# Substitutions in a minibinder directed at a saposin B-type protein

The target is a saposin B-type domain-containing protein from Cuerna arida, and the sequence shown may represent a single domain. The site spans a helical surface with mixed hydrophobic and charged side chains, a connecting loop and the C-terminal tail.

Target sequence: MASWTFFVGILLIVSAQRWAEADNLVNLSQEILKKLKTLDAEIANGLGDEKCKSGVKTHADWLKKEVDVCLKAKRAEIRSACEQELAKYPAMIDNFVDTLQRGCRGY

The starting design is an 83-residue minibinder that contacts this site mainly through two helices.

Starting sequence: SSSSSEEEEEEEEAALYFLEMLEIMNQQQDSNLKKLKELLASVDDEDDSKALSEFIEARKKREEAYKEQKEKILSGSSDDDDD

Predicted starting complex, target first:
Amino acid sequence: MASWTFFVGILLIVSAQRWAEADNLVNLSQEILKKLKTLDAEIANGLGDEKCKSGVKTHADWLKKEVDVCLKAKRAEIRSACEQELAKYPAMIDNFVDTLQRGCRGY
Amino acid sequence: SSSSSEEEEEEEEAALYFLEMLEIMNQQQDSNLKKLKELLASVDDEDDSKALSEFIEARKKREEAYKEQKEKILSGSSDDDDD
Repeated sequence: MASWTFFVGILLIVSAQRWAEADNLVNLSQEILKKLKTLDAEIANGLGDEKCKSGVKTHADWLKKEVDVCLKAKRAEIRSACEQELAKYPAMIDNFVDTLQRGCRGY
Repeated sequence: SSSSSEEEEEEEEAALYFLEMLEIMNQQQDSNLKKLKELLASVDDEDDSKALSEFIEARKKREEAYKEQKEKILSGSSDDDDD
């Protein structure tokens, strides 16, 4: 009896610590920043023409700024609004990478 | 001479593909930007106000870049076509 309640209490505390340590905005931002590093490498390799590369670079630079400023926010409501905005960015960056790998061509 | 028409189709497809991707980016911005501006008006913390204001400015700069690129693609500039 007592050992079970002790184990349940420990499991709940560990689970709560994991959830308290997890920050969805930070995790999402780290994913985005990693994808932006990949995108920067694709831009530097220069498969697309200069209009395409310049356009992707401009957007990528502002995406990075958006992530950086979201990470500075303190209030949960603002961080949650940022998280909702940034949730779209991984797919957007994947599309930019795919575009550059095709030399800005459809196929 | 038929080989040159295939090259034009490939370049046209690339421009349309890039424009489609820019359109996807733009579809989400206006509604979310309104929410962020409304949130900024309610923020009382200086650090949060600065962070949110800088985010809104960065989104505005991306929107300006999107419009500029859309104009270049839709104008059909021939100076960048490879023949």

All structures and binding effects described here are computed estimates awaiting experimental confirmation. Each mutant is built on and compared with the baseline, the best design up to that point. Substitutions always refer to the binder.

## 1. F18Y

Binding affinity following F18Y is predicted to be higher. In helix 1, Phe18 lies against target Cys52, Gly55 and Val56. Tyrosine keeps the contacts with Cys52 and Val56, while binder Glu11 newly meets target Arg105. The added hydroxyl has no evident hydrogen-bond partner, so the gain may reflect a small shift in how the helix sits. F18Y enters the baseline.

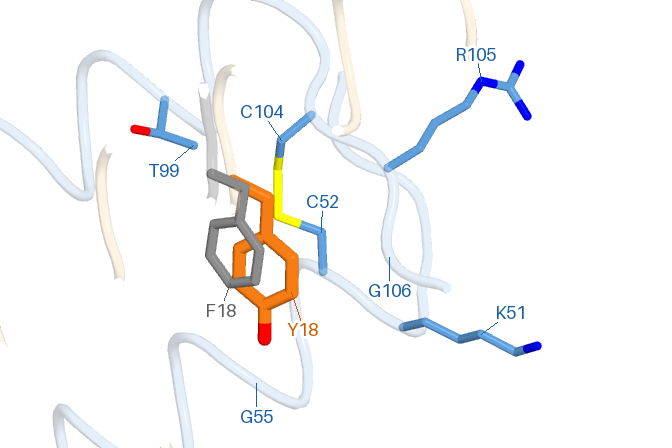
F18Y near target Cys52, Gly55 and Cys104, with the old side chain in gray, the new one in orange and target residues in blue. In every panel, a dashed line is a polar contact in that particular model; the discussion ignores those that don't recur across predictions.

## 2. R59M

R59M yields a binder predicted to be on par with the baseline. Arg59, in helix 2, forms salt bridges with target Glu66 and Glu85 and a hydrogen bond with Tyr89. Methionine retains only a packing contact with Glu85. Nonpolar packing may offset the lost polar bonds. The baseline is unchanged.

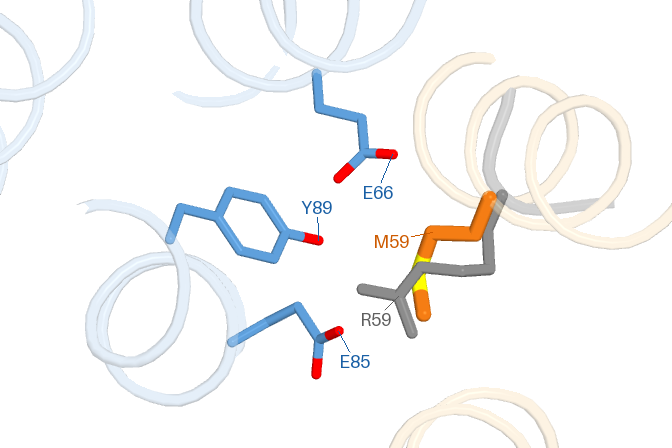
R59M with target Glu66, Glu85 and Tyr89.

## 3. D47F

In the D47F mutant, the predicted association with the target is weaker than in the baseline. Asp47, near the start of helix 2, pairs with target Lys74. Phenylalanine cannot form this salt bridge, a plausible cause of the loss, although the mutant cannot be placed reliably on the target. Asp47 stays.

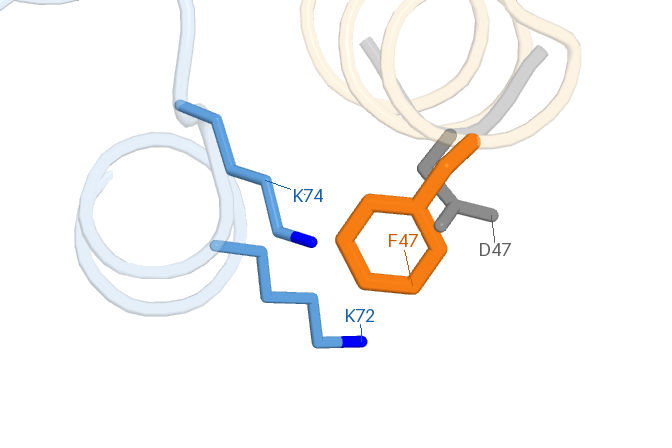
D47F beside target Lys72 and Lys74.

## 4. Y66Q

Predicted affinity after Y66Q is reduced. Both side chains only graze target His59 from helix 2, so local contacts do not explain the result. In helix 1, Glu11 and Ala14 lose target Arg105 and Tyr17 loses Arg102, despite new contacts farther along. The binder's aromatic ring may help position the helices, and it is retained.

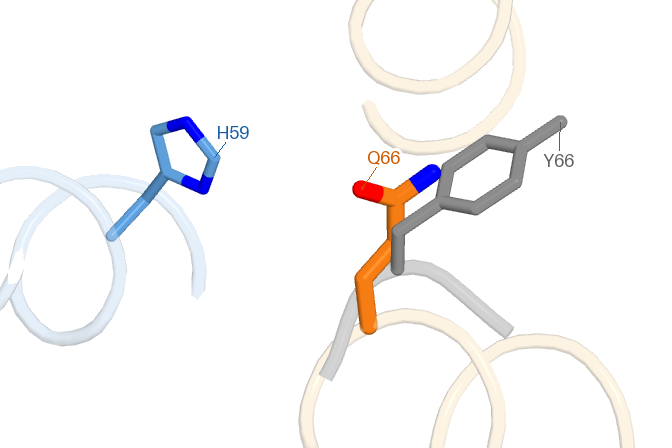
Y66Q next to target His59.

## 5. R62I

R62I is flagged for a large predicted loss of affinity. Binder Arg62 reaches from helix 2 across target His59, Trp62 and Leu63, forming a salt bridge with Glu66 and a hydrogen bond with Tyr89. Short, branched isoleucine offers neither that reach nor the charge, which probably explains the loss. No dependable binding arrangement emerges, and arginine is kept.

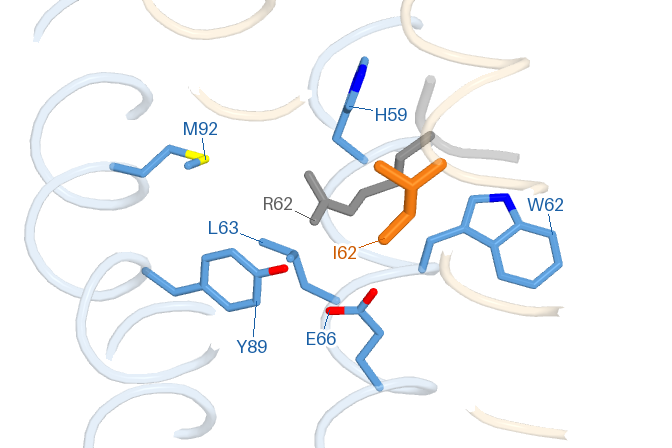
R62I among target His59, Trp62, Leu63, Glu66 and Tyr89.

## 6. A58K

Binding affinity following A58K is predicted to be far lower. Ala58 of helix 2 fits against target Trp62, Lys65 and Glu66. The mutant's placement is uncertain, but lysine probably crowds this close approach and brings a positive charge near target Lys65. The substitution is discarded.

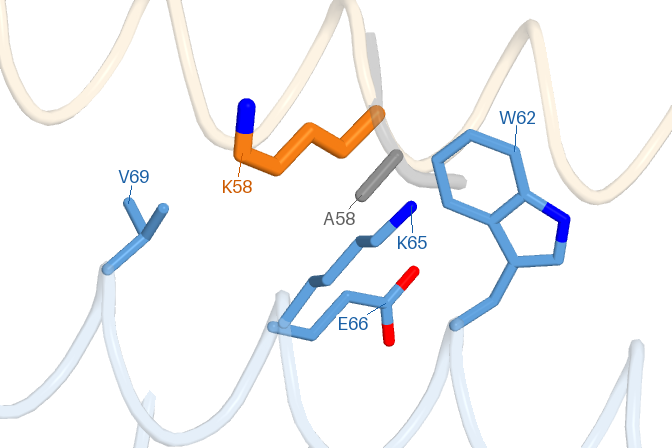
A58K with target Trp62, Lys65, Glu66 and Val69.

## 7. Q28W

For Q28W, the computed outcome is a binder about as tight as the baseline. Gln28 in helix 1 brushes target Lys88 and Met92, whereas tryptophan rests against both and against Ala91. Added contact area evidently need not improve the prediction, and glutamine remains.

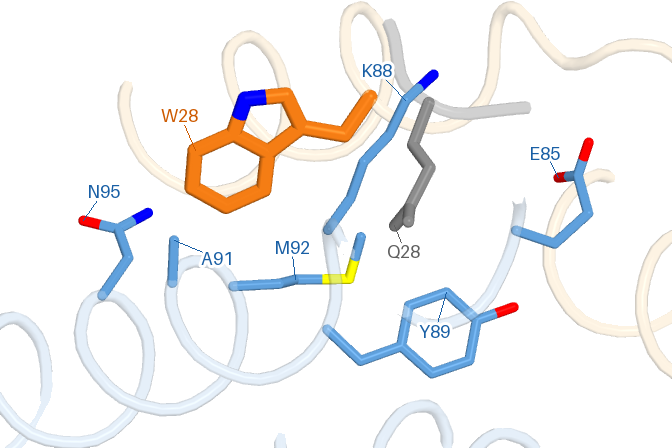
Q28W near target Lys88, Ala91 and Met92.

## 8. Y17E/M25Y/S75K

In the Y17E/M25Y/S75K mutant, modelled binding is weaker than in the baseline. On helix 1, Tyr17 contacts target Thr99 and Arg102, and Met25 contacts His59, Met92 and Phe96. Ser75 in helix 2 has no persistent partner. Glutamate removes an aromatic surface and tyrosine adds bulk at a hydrophobic patch, but without a reliable complex the loss cannot be assigned. The set is rejected.

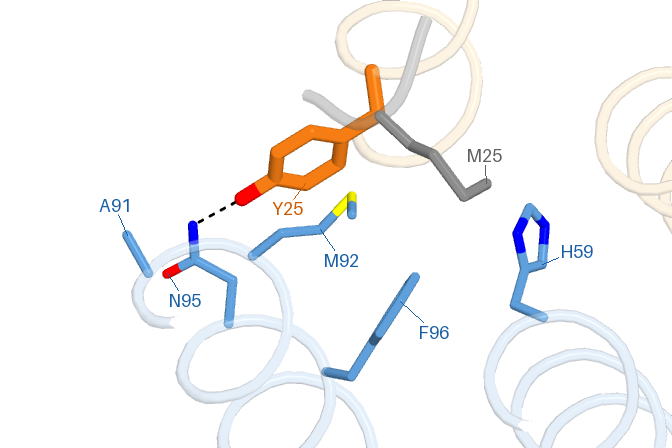
M25Y with target His59, Met92, Asn95 and Phe96.

## 9. N32K/D47E/D48H

Predicted affinity after N32K/D47E/D48H is sharply reduced. Asn32 in helix 1 hydrogen-bonds to target Glu85. In helix 2, Asp47 pairs with target Lys74, and Asp48 hydrogen-bonds to the backbone of Lys74 and Arg75. Histidine removes a negative charge beside this basic loop, while the other substitutions lengthen polar side chains. Any of them could contribute, and the resulting complex is poorly defined. None is kept.

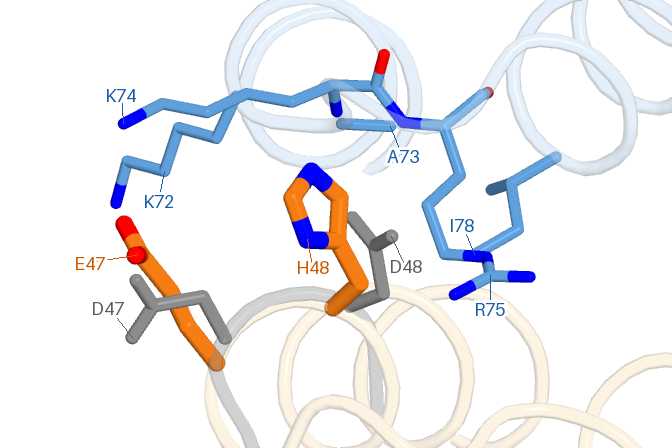
D48H and D47E near target Lys74, Arg75 and Ile78.

## 10. A14S

A14S is flagged as probably neutral for predicted affinity. Ala14 in helix 1 sits against target Cys104 and Arg105, while serine makes only glancing contact with these and Gly103. The small polar group appears tolerated but adds no hydrogen bond. The baseline stands.

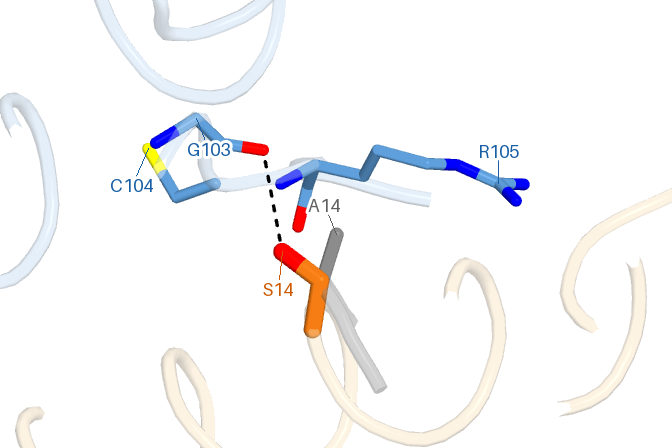
A14S beside target Gly103, Cys104 and Arg105.

## 11. Y17W

Binding affinity following Y17W is predicted to be essentially unchanged. The larger ring keeps the helix 1 contact with target Arg102 but loses Thr99. Either aromatic side chain seems adequate against the arginine, and tyrosine is retained.

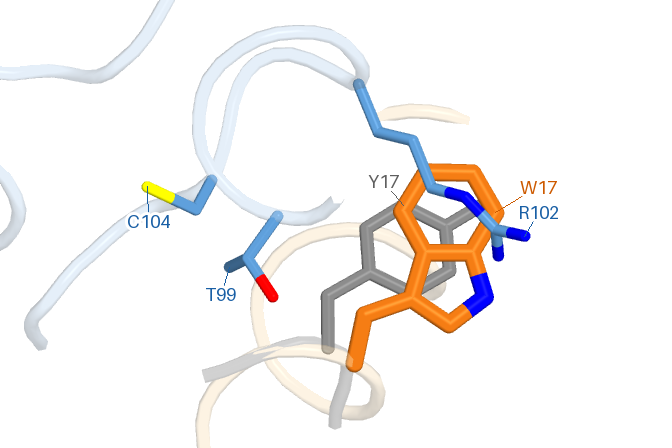
Y17W with target Thr99, Arg102 and Cys104.

## 12. A14L

A14L gives a binder predicted to be tighter than the baseline. Where alanine meets target Cys104 and Arg105, leucine spans Arg102, Gly103 and Arg105. Binder Ala15 also gains target Tyr107, and Tyr18 gains Cys104. Leucine probably fills space by the tail that alanine and serine leave open. Across the interface, binder Arg59 loses its polar bonds to target Glu66 and Tyr89. A14L is carried forward.

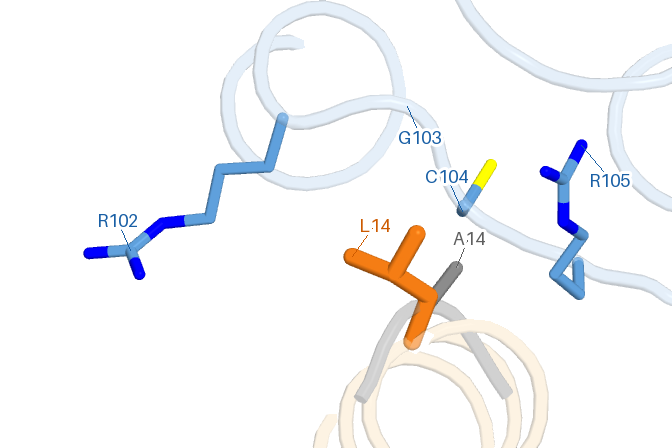
A14L against target Arg102, Gly103, Cys104 and Arg105.

## 13. R59M

In the R59M mutant of this updated baseline, predicted binding is stronger. Methionine again lies against target Glu85, replacing a salt bridge. Binder Leu52 gains target Ile78, and the Ser42 backbone hydrogen-bonds to Arg75. With Leu14 present, Arg59 has fewer polar bonds to give up, which may explain why a previously neutral substitution now helps. R59M is adopted.

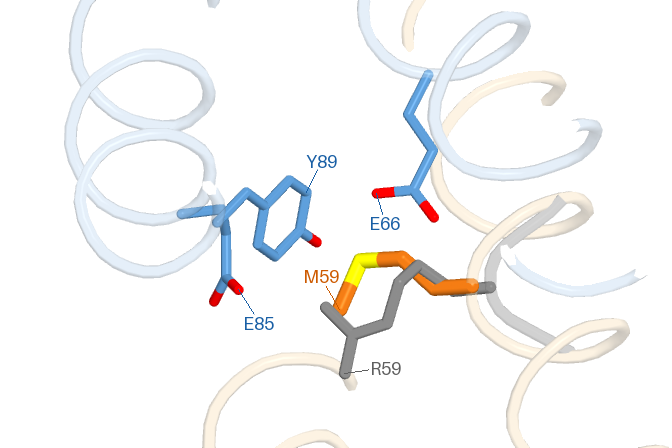
R59M on the Leu14 background, with target Glu66, Glu85 and Tyr89.

## 14. S77L/S78A/D80L

Predicted affinity after S77L/S78A/D80L is improved. At this end of helix 2, only Ser77 initially reaches the target, grazing Tyr107. Leu77 now packs against that ring, Leu80 approaches it lightly, and binder Glu11 also gains it. Ala78 has no consistent partner. Hydrophobic cover for the tyrosine and greater helix propensity are both plausible contributions, although the substitutions are not separated. All three enter the baseline.

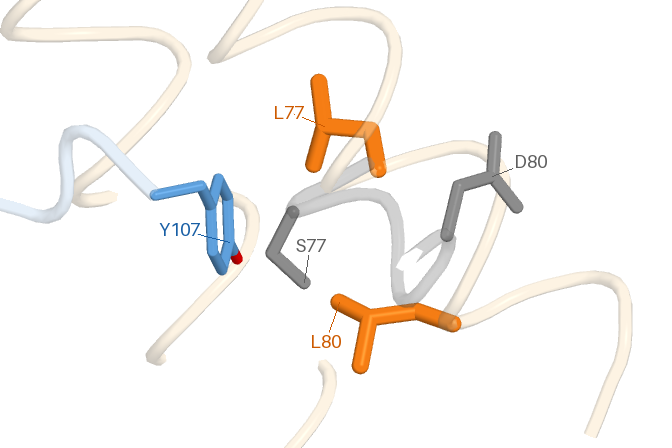
S77L and D80L near target Tyr107, with the old binder superposed on the new pose.

## 15. F55Y

F55Y is flagged for a predicted affinity loss. Phe55 in helix 2 nestles among target Glu66, Val69, Cys70, Cys82 and Glu85. Tyrosine loses Cys82, while binder Tyr18 loses target Phe96 and Ala58 loses Glu66. The pocket may be too snug for a hydroxyl, or unable to satisfy it. Phenylalanine stays.

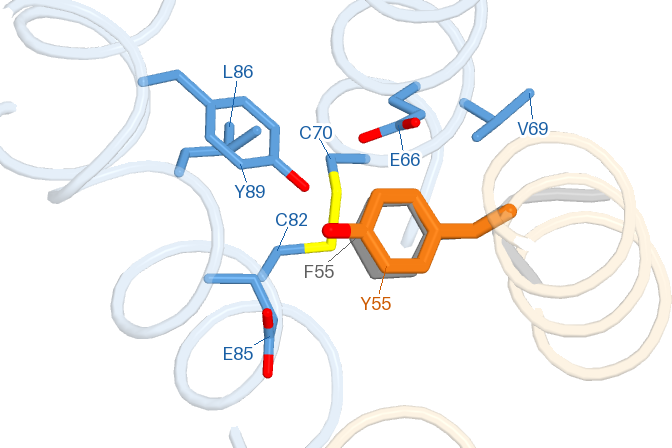
F55Y among target Glu66, Val69, Cys70, Cys82 and Glu85.

## 16. A65L

Binding affinity following A65L is predicted to stay about the same. Leucine turns light helix 2 contacts with target Thr58 and His59 into fuller packing, but binder Gln69 loses its contact and hydrogen bond with target Gly55. These effects may cancel, and alanine is kept.

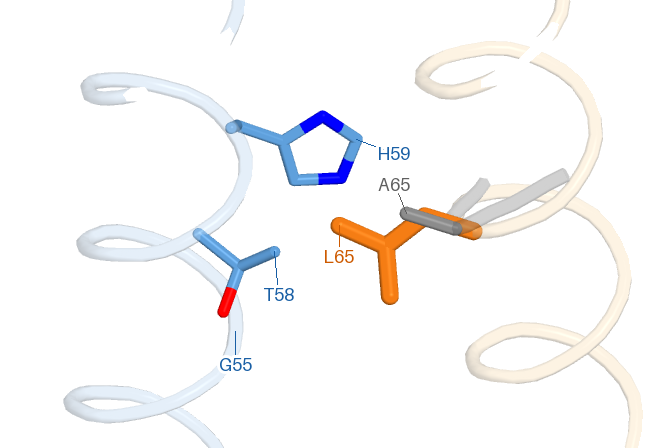
A65L with target Gly55, Thr58 and His59.

## 17. E11K/M25Y/A51V

For E11K/M25Y/A51V, the computed outcome is a binder likely tighter than the baseline. In helix 1, Lys11 gives up glutamate's hydrogen bond to target Tyr107 and bonds to the backbone of Arg102 and Gly103, while binder Glu8 gains a salt bridge with Arg105. Tyr25 loses target His59 and Phe96, keeps Met92, and gains hydrogen bonds with Asn95 and, through the backbone, Lys88. In helix 2, Val51 adds target Lys72 to the existing Ala73 contact.

The new polar bonds may underlie the gain, but no substitution can be credited alone. M25Y also appears in the unfavorable mutant 8, which therefore does not rule out tyrosine here. All three are carried forward.

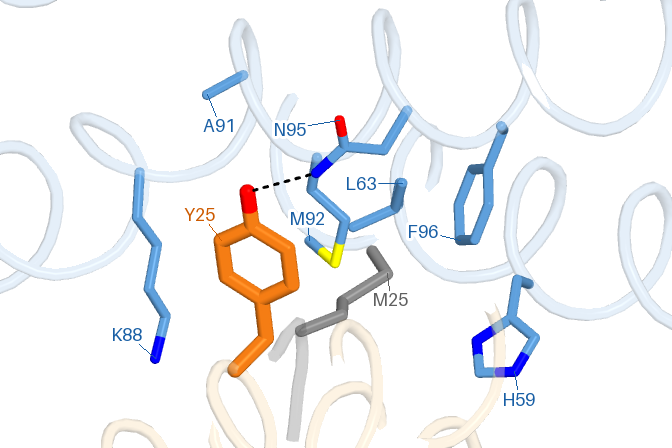
M25Y with target His59, Lys88, Met92, Asn95 and Phe96.

## 18. A15G/N32S/Q69S

In the A15G/N32S/Q69S mutant, predicted binding is weaker than in the baseline. In helix 1, Gly15 loosens the contact with target Tyr107, while Ser32 keeps a hydrogen bond to Glu85 and adds one to Lys88. In helix 2, Ser69 loses glutamine's hydrogen bond to target His59. Binder Glu8 also loses target Arg105, which now lies close to the like-charged Lys11. Reduced packing, repulsion and glycine's flexibility could each contribute. The set is discarded.

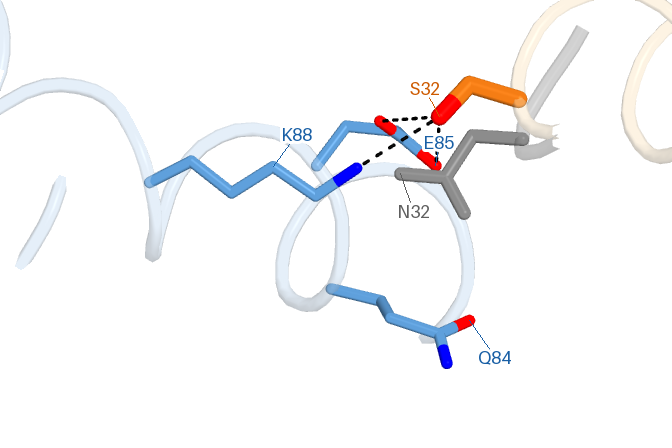
N32S near target Gln84, Glu85 and Lys88.

## Final design

The best design is mutant 17, which carries E11K/A14L/F18Y/M25Y/A51V/R59M/S77L/S78A/D80L. Its predicted binding is far better than that of the starting design, and its interface is modelled with confidence.

Final sequence: SSSSSEEEEEKEELALYYLEMLEIYNQQQDSNLKKLKELLASVDDEDDSKVLSEFIEAMKKREEAYKEQKEKILSGLADLDDD

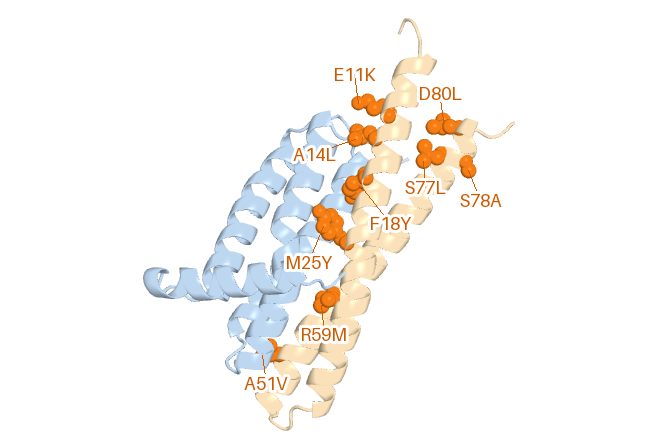
The final complex, with the target in pale blue, the binder in pale orange and side chains that differ from the start as orange spheres.

## What the predictions favor

At the center of the interface, the predictions favor binder Phe55 in the pocket by target Cys70 and Cys82, a small Ala58 against Trp62, and Arg62 combining long-range packing with polar bonds to Glu66, Glu85 and Tyr89. On helix 1, they favor Tyr18 against target Val56 and Phe96, and a larger aliphatic residue, Leu14, beside the tail. Methionine is preferred at binder position 59 once Leu14 is present.

Support for other features comes from combined substitutions. These include binder Leu77 and Leu80 at target Tyr107, hydrogen bonding by Lys11 and Tyr25, Val51 by the target loop, and retention of Asp48 near Arg75 and of the amides Asn32 and Gln69.

The predictions disfavor tyrosine at binder position 55, lysine at 58, isoleucine at 62, phenylalanine at 47 and glutamine at 66. Extra bulk at 17, 28 or 65 brings no computed benefit.